Reading an antibody interface with Microviridae VP5

The target is VP5 from Microviridae, possibly a single domain of it: MIMQACAVYDKKVNAYMLPQFFRTRGEAMRAFMDAVNSEQAPWKRHAEDYLFCLLGTYDDSSGVTVNKDVPEILMSAMDCVVLDNNNLSSSAALGSA

The starting binder is an antibody Fv with a heavy chain (HC) and a light chain (LC): VH: EVQLVQSGAEVKKPGSSVKVSCKASGYTSTYYIFSWVRQAPGQGLEWMGEIFIYSGRTYYAQKFQGRVTITADESTSTAYMELSSLRSEDTAVYYCAREEIMGEDDTIYWGQGTLVTVSS VL: NFMLTQPHSVSESPGKTVTISCTRSSGSINMLAVQWYQQRPGSAPTTVIYRNDERPSGVPDRFSGSIDSSSNSASLTISGLKTEDEADYYCQSYDIYVRQVVFGGGTKLTVL

The predicted pose of the binder on its target:
């Protein structure tokens, strides 16, 4: 099976966190959105600093990893964080992460 | 299949406001982006802004910041775009578009367009 | 902000192949996904390619999308060109740093 290798990029530190592997992009994005809104993750408080990226693929039948030339940004934590106040503007992208 | 139906054409005077609606059929989750794009006669596509339904987050094109407001009503699966302080150059066809963030169907669906004419 | 540059027009004969380019002015074309829209005269746009190279249901497989990292560009390729393919074509991407959607200027395809 070809798995999706994804990681959170921290713009403040300029580094990728430890990658995780998902069966589909949708599974990966749901996991990230849930994690952003978790009380135990720093991402909700500093949502502007975090990007969820697709790094490449992993084939669990061969053990082969293939990286993209440049990590693809799937979404920003800012795009999915649910805030308690209703006075904030939010962001989205037409046909992108 | 997702279908987007927009409100009818409008004729407005300079200085007034317009509010265009966009109703999606087949709405089954909160993982949508609604976007608004306009096209003046003979011109290309111009992005105005968007809303992430899940978070309520909105983003606006810098050109329209302060004049455009995008909202949504999840109970009716309807997005709205309001443009204030209308000028003759705001005469355009206004399109809504919808993208599903997490689905297997990541494509963007377009509404039929709403002609707004600003006559001075 | 970056710009997406498309040729103003392209033309080709029925049955042939045409390629429409979309060049990103700064930052990598690979960083955010590229979409392609078709707009026939008097009609709303429709999506023909999303996420660089994916086709929506109902779009013929003679439409394909690609990315060229070396030229920092995206391309829409239409093979087996048909007269109904005559339309305006727009590429689109996203500038994550200023949170702005960016459209190319559009390309008029004429089928002669």
């Amino acid at each position: 099976m070809i798995m999706q290798a994804c990681a959170v990029y921290d713009k403040k530190v300029n580094a990728y966190m430890l990658p995780q592997f998902f069966r589909t992009r949708g599974e990966a994005m749901r996991a990230f959105m849930d994690a952003v809104n978790s009380e135990q993750a720093p991402w909700k408080r500093h949502a502007e600093d975090y990007l969820f990226c697709l790094l490449g693929t992993y084939d669990d039948s061969s053990g082969v990893t293939v990286n993209k030339d440049v990590p693809e940004i799937l979404m920003s934590a800012m795009d999915c964080v649910v805030l308690d106040n209703n006075n904030l503007s939010s962001s989205a992208a037409l046909g992108s992460a | 299949e997702v279908q987007l139906v927009q409100s009818g054409a409008e004729v407005k005077k300079p200085g007034s406001s317009v509010k265009v609606s966009c109703k999606a059929s087949g709405y089954t989750s909160t993982y949508y982006i609604f976007s608004w794009v306009r096209q003046a006669p003979g011109q290309g596509l111009e992005w105005m802004g968007e809303i992430f339904i899940y978070s309520g987050r909105t983003y606006y094109a810098q050109k329209f910041q302060g004049r455009v407001t995008i909202t949504a009503d999840e109970s009716t699966s309807t997005a709205y775009m309001e443009l204030s302080s209308l000028r003759s150059e705001d005469t355009a066809v206004y399109y809504c578009a919808r993208e599903e963030i997490m689905g297997e169907d990541d494509t963007i669906y377009w509404g039929q367009g709403t002609l707004v004419t600003v006559s001075s | 902000n970056f710009m997406l540059t498309q040729p103003h027009s392209v033309s080709e004969s029925p049955g042939k192949t045409v390629t429409i380019s979309c060049t990103r002015s700064s930052g990598s074309i690979n960083m955010l996904a590229v979409q392609w829209y078709q707009q026939r005269p008097g009609s709303a746009p429709t999506t023909v390619i999303y996420r660089n190279d994916e086709r929506p249901s109902g779009v013929p497989d003679r439409f394909s999308g690609s990315i060229d990292s070396s030229s920092n560009s995206a391309s829409l390729t239409i093979s087996g060109l048909k007269t109904e393919d005559e339309a305006d074509y727009y590429c689109q991407s996203y500038d994550i740093y200023v949170r702005q959607v960016v459209f190319g200027g559009g390309t008029k395809l004429t089928v002669l």

Residues are numbered sequentially along each chain, not by an antibody scheme. Every structure and binding outcome here comes from computation, and none has been measured.

The site includes a target helix bearing Arg25, Arg30 and Met33, a strand from Glu72 to Ser76, a short helix from Met78 to Cys80, and neighbouring loops. At the start, the HC loops meet the two helices, while the LC lies mainly along the strand and the loop before it. Each variant is made from, and compared with, the best design so far, called the reference.

1. Is HC Ser55Trp likely to make the binder stickier toward VP5? No, it is predicted to be far less sticky. In the reference, this CDR-H2 serine hydrogen-bonds to the backbone of target Asp79 and rests against target Cys80. The variant has no reliable pose, so its contacts are unknown. A large indole may simply not fit where a small hydroxyl lies so close to the target backbone. Serine stays.

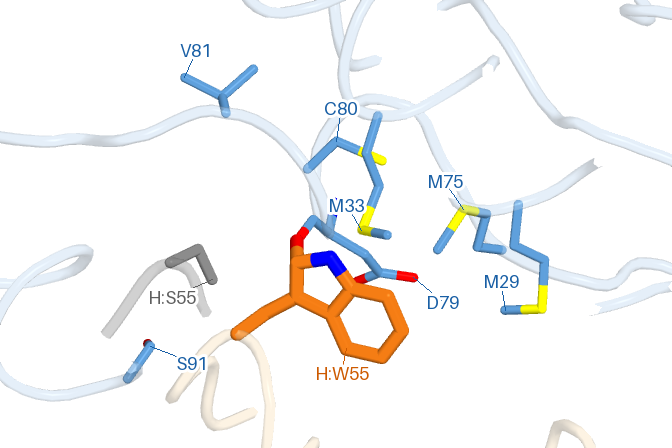
HC Ser55Trp near target Asp79 and Cys80, with the old side chain in gray, the new one in orange and target residues in blue. Each close-up shows one of several predicted models, with close polar atoms joined by dashes; only those that persist from model to model count as bonds in the text.

2. Which word suits the binding of HC Phe52Tyr/Ala97Val, stronger or weaker? Weaker, by a wide predicted margin. HC Phe52, in CDR-H2, lies against target Asp79, while HC Ala97, at the base of CDR-H3, has no lasting target contact. An added hydroxyl could crowd the interface, or valine could disturb the loop's footing. Without a dependable pose or separate variants, neither can be singled out, and both are dropped.

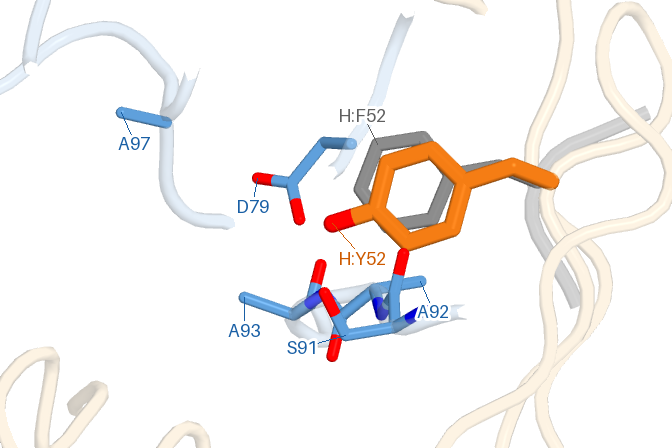
HC Phe52Tyr, laid onto the reference pose, with target Asp79, Ser91 and Ala92.

3. Does the binder bind VP5 better with HC Arg57Phe/LC Ile96Met? No, the prediction is much worse. HC Arg57, in CDR-H2, leans on target Met78, and LC Ile96, in CDR-L3, sits against target Leu51 and Ile73. Hydrophobic replacements might seem to suit such partners, yet the variant cannot be placed with confidence. The old contacts do not reveal which change is responsible, and the reference stands.

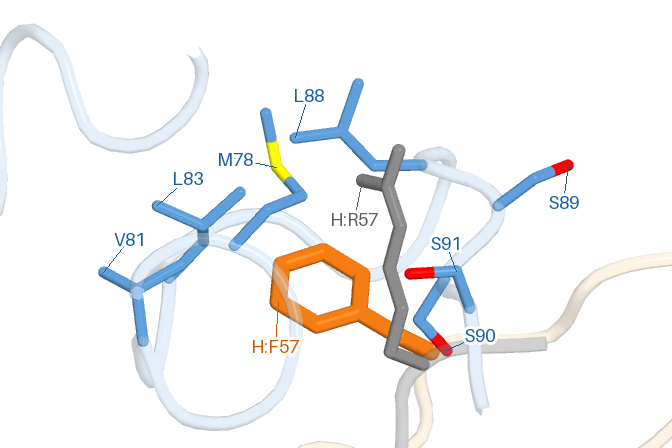
HC Arg57Phe, laid onto the reference pose, with target Met78, Val81 and Leu83.

4. Can you order HC Tyr31Arg/Tyr59Gly without worrying about losing binding? No, binding is expected to drop sharply. HC Tyr31, in CDR-H1, covers target Met33, and HC Tyr59, in CDR-H2, hydrogen-bonds to target Asp79. Arginine puts a charge where a ring meets a hydrophobic side chain, and glycine removes the hydrogen-bonding group altogether. Either could hurt, but no trustworthy pose emerges, and both tyrosines stay.

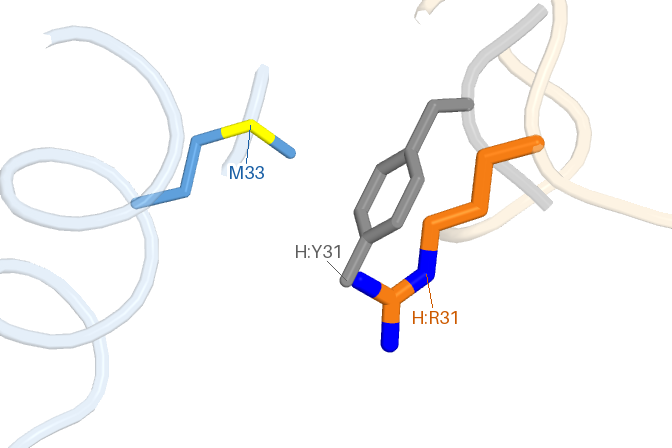
HC Tyr31Arg, laid onto the reference pose, with target Met33.

5. What happens to binding when the binder carries HC Ser55Leu? It is predicted to deteriorate badly. Leucine is smaller than tryptophan, but its side chain cannot reproduce serine's hydrogen bond to the backbone of target Asp79. The complex again has no well-defined arrangement. This suggests that the spot beside target Cys80 suits something small and polar, and the reference is unchanged.

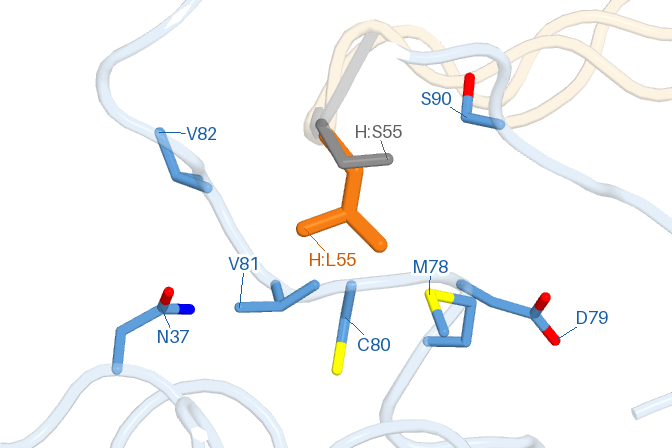
HC Ser55Leu, laid onto the reference pose, with target Asp79, Cys80 and Val82.

6. How does HC Ile108Ala alter the way the binder recognises VP5? Predicted recognition worsens. This CDR-H3 isoleucine has no persistent contact with the target, and the variant's pose is uncertain, so contacts do not explain the loss. The larger side chain may help support the loop from within the antibody. Isoleucine is retained.

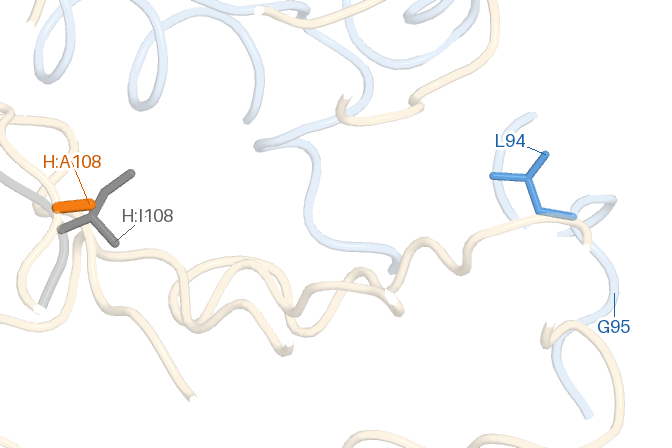
HC Ile108Ala with target Leu94 and Gly95.

7. Is LC Gln35Thr/Gln92Phe likely to make the binder stickier? No, it is modelled as less sticky. Neither LC Gln35 in CDR-L1 nor LC Gln92 in CDR-L3 steadily touches VP5, and the variant yields no convincing pose. An indirect effect on loop shape or chain pairing is possible, though the contacts offer no evidence. Both glutamines stay.

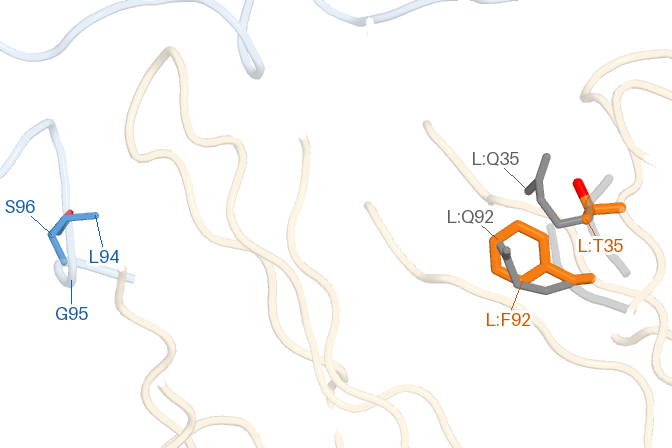
LC Gln35Thr/Gln92Phe with target Leu94, Gly95 and Ser96.

8. Is binding stronger or weaker with HC Met102Asp? Far stronger, according to the prediction. The CDR-H3 methionine lies against target Arg30 and Met33. Aspartate still touches Arg30 and adds a salt bridge and a backbone hydrogen bond to it, so matching that positive charge is a plausible source of the gain. The pose also moves. HC Tyr31 now meets target Arg30 and hydrogen-bonds to target Asp34, HC Tyr59 settles against target Asp79, and HC Tyr54 leaves target Met33. This variant becomes the reference.

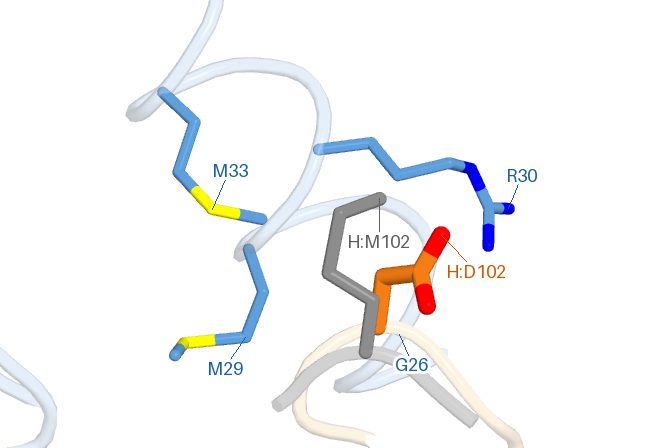
HC Met102Asp with target Gly26, Met29, Arg30 and Met33.

9. Does this new reference bind better with HC Ser55Leu? No, computed binding is again far worse. Serine still hydrogen-bonds to the backbone of target Asp79 and touches target Cys80, whereas leucine leaves no reliable pose. The gain in CDR-H3 apparently cannot offset a bulky hydrophobic residue at this point in CDR-H2, so the replacement is discarded.

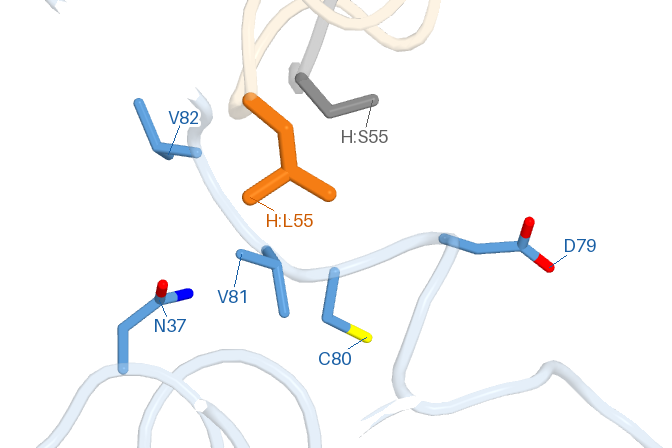
HC Ser55Leu with target Asp79, Cys80, Val81 and Val82.

10. Can you order HC Asp106Gln without fear of losing binding? Yes, predicted binding holds about steady. In the reference, this CDR-H3 aspartate forms a salt bridge with target Arg25. Glutamine gives up the charge but hydrogen-bonds to the same arginine and lies against it, which seems a roughly even exchange. With no clear gain, aspartate stays.

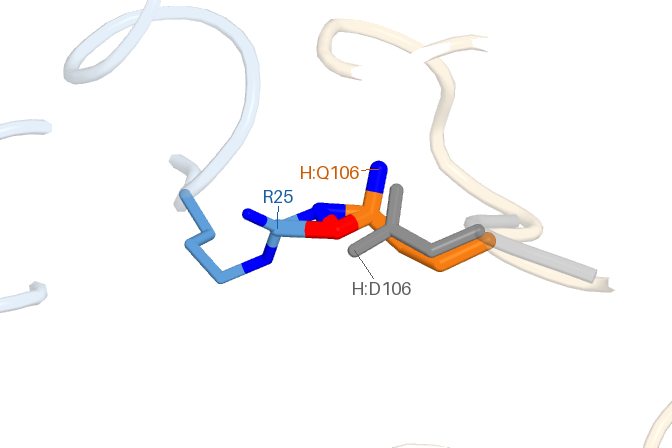
HC Asp106Gln with target Arg25.

11. What happens to binding with HC Ser55Ile/Asp102Thr? It is expected to deteriorate greatly. Isoleucine touches target Asp79, Val81 and Val82, but loses serine's hydrogen bond and its contact with target Cys80. Threonine keeps the packing and backbone hydrogen bond with target Arg30, but not the salt bridge. As the pose shifts, HC Tyr31 parts from target Arg30 and Asp34, and HC Tyr54 from target Cys80. Each replacement removes a polar interaction, so both may contribute, and neither is kept.

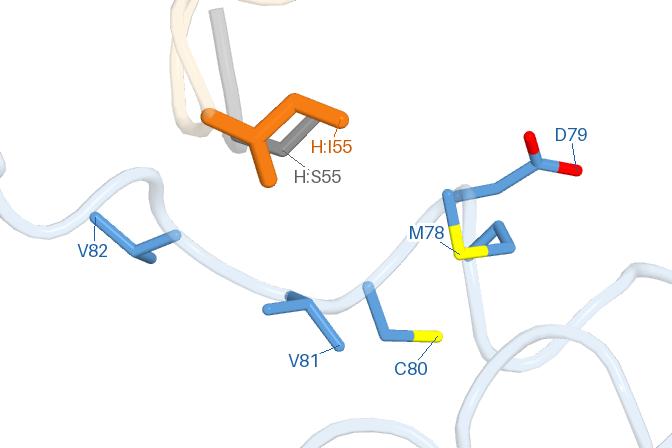
HC Ser55Ile with target Asp79, Cys80, Val81 and Val82.

12. How does HC Asp106Glu/LC Arg51Tyr alter recognition? Modelled recognition is essentially unchanged. Glutamate trades the salt bridge with target Arg25 for contact with target Gly26 and a hydrogen bond to its backbone. In CDR-L2, tyrosine removes a positive charge close to target Arg25 and rests on that residue and target Met29, but forfeits a salt bridge with target Glu72. In the shifted pose, HC Tyr54 regains target Met33, while the HC Gly103 backbone and LC Ser69 gain hydrogen bonds to target Thr24 and Asp69, respectively. Meanwhile, HC Asp102 loses its packing and backbone hydrogen bond with target Arg30, and HC Glu104 loses its hydrogen bond to target Thr24. Gains and losses appear to cancel, and the reference stands.

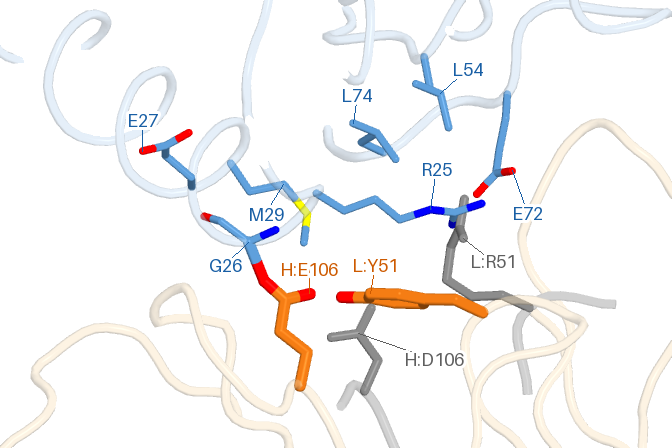
HC Asp106Glu/LC Arg51Tyr with target Arg25, Gly26, Met29 and Glu72.

13. Is LC Met31Arg/Leu32Met likely to make the binder stickier? Yes, it is predicted to be stickier. Both CDR-L1 positions touch target Ile73 before and after, and LC position 31 keeps its backbone-to-backbone hydrogen bond with that strand residue. Arginine adds a hydrogen bond to the backbone of target Pro71. That bond may help, or the flexible methionine may fit the strand better; this variant cannot separate the two. Both enter the reference.

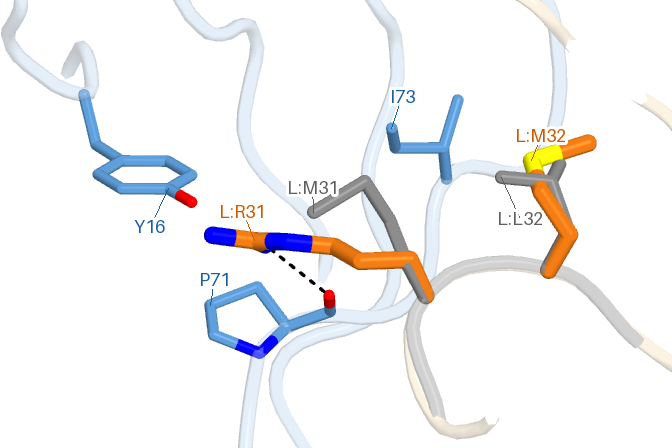
LC Met31Arg/Leu32Met with target Tyr16, Pro71 and Ile73.

14. Which describes binding with HC Tyr54Trp/LC Asn30Gly, stronger or weaker? Stronger, as computed. The CDR-H2 tyrosine touches target Cys80 and Val82. Tryptophan keeps these, extends to target Met33, Met75 and Asp79, and hydrogen-bonds to the Asp79 backbone. In CDR-L1, asparagine rests on target Val70, whereas glycine only grazes target Val70, Pro71 and Glu72. The pose adjusts, so that LC Ser28 reaches target Val70, LC Ser69 hydrogen-bonds to target Asp69, and HC Tyr31 leaves target Arg30. HC Ser55 exchanges its hold on target Asp79 and Cys80 for contact with target Leu83. A broader ring filling a largely hydrophobic patch is an appealing explanation, but the glycine may also contribute. Both are carried forward.

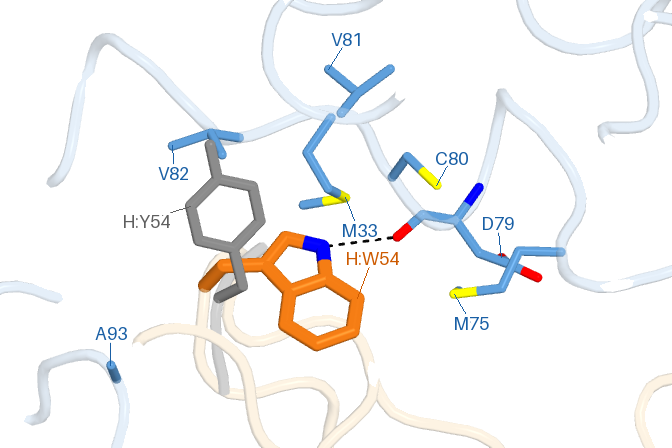
HC Tyr54Trp with target Met33, Met75, Asp79, Cys80 and Val82.

15. Does the binder bind better with LC Arg31Leu? No, predicted binding is about the same. The pose shifts, and the hydrogen bond to target Pro71 and the packing against target Ile73 disappear, while the backbone-to-backbone bond with Ile73 survives. This suggests that the main chain matters more here than the side chain, and it cautions against crediting arginine alone in variant 13. The reference keeps arginine.

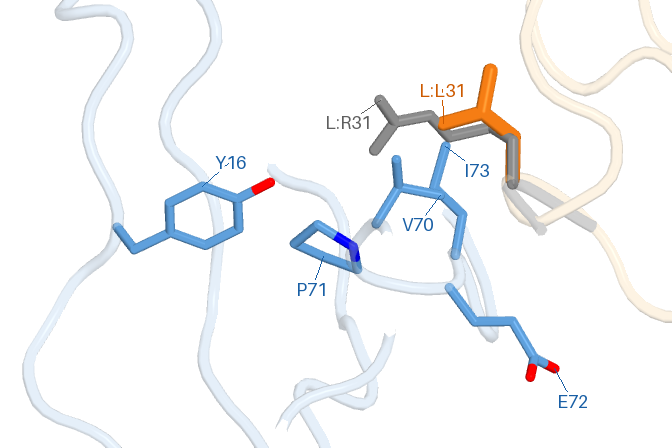
LC Arg31Leu with target Pro71, Glu72 and Ile73.

The best design overall is variant 14, which carries HC Tyr54Trp/Met102Asp and LC Asn30Gly/Met31Arg/Leu32Met. It is predicted to bind far better than the start, and its interface is modelled with confidence.

Its sequence is: VH: EVQLVQSGAEVKKPGSSVKVSCKASGYTSTYYIFSWVRQAPGQGLEWMGEIFIWSGRTYYAQKFQGRVTITADESTSTAYMELSSLRSEDTAVYYCAREEIDGEDDTIYWGQGTLVTVSS VL: NFMLTQPHSVSESPGKTVTISCTRSSGSIGRMAVQWYQQRPGSAPTTVIYRNDERPSGVPDRFSGSIDSSSNSASLTISGLKTEDEADYYCQSYDIYVRQVVFGGGTKLTVL

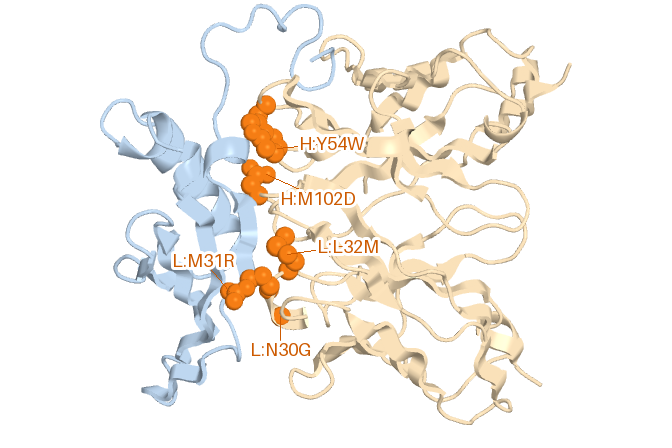
The whole final complex, with VP5 in pale blue, the binder in pale orange and the side chains that differ from the start as orange spheres.

What, then, does VP5 want from a binder? Opposite target Arg25 and Arg30, the predictions favor an acidic, hydrogen-bonding CDR-H3. Aspartate at HC position 102 is the only replacement that improves predicted binding in isolation. In the final model it touches and hydrogen-bonds to target Arg30, although the salt bridge to that arginine comes from HC Glu104. HC Asp106 pairs with target Arg25, but neutral glutamine serves about as well.

Around target Asp79, the favored design has HC Phe52 for packing, HC Tyr59 for a hydrogen bond and LC Arg99 for a salt bridge, with a large aromatic at HC position 54 spanning target Met33, Met75 and Val82. Along the strand, it pairs the backbone of LC position 31 with target Ile73 and sets hydrophobic side chains against that residue at LC positions 32 and 96. The support for HC Trp54 and LC Met32 comes only from paired replacements.

Above all, the predictions favor keeping HC position 55 small, since every variant with tryptophan, leucine or isoleucine there fares far worse. They also argue against trimming HC Ile108, despite its lack of steady target contact. Caution is warranted at HC Tyr31, Phe52, Arg57, Tyr59 and Ala97 and at LC Gln35, Gln92 and Ile96, where paired replacements lower predicted binding without showing which partner is responsible.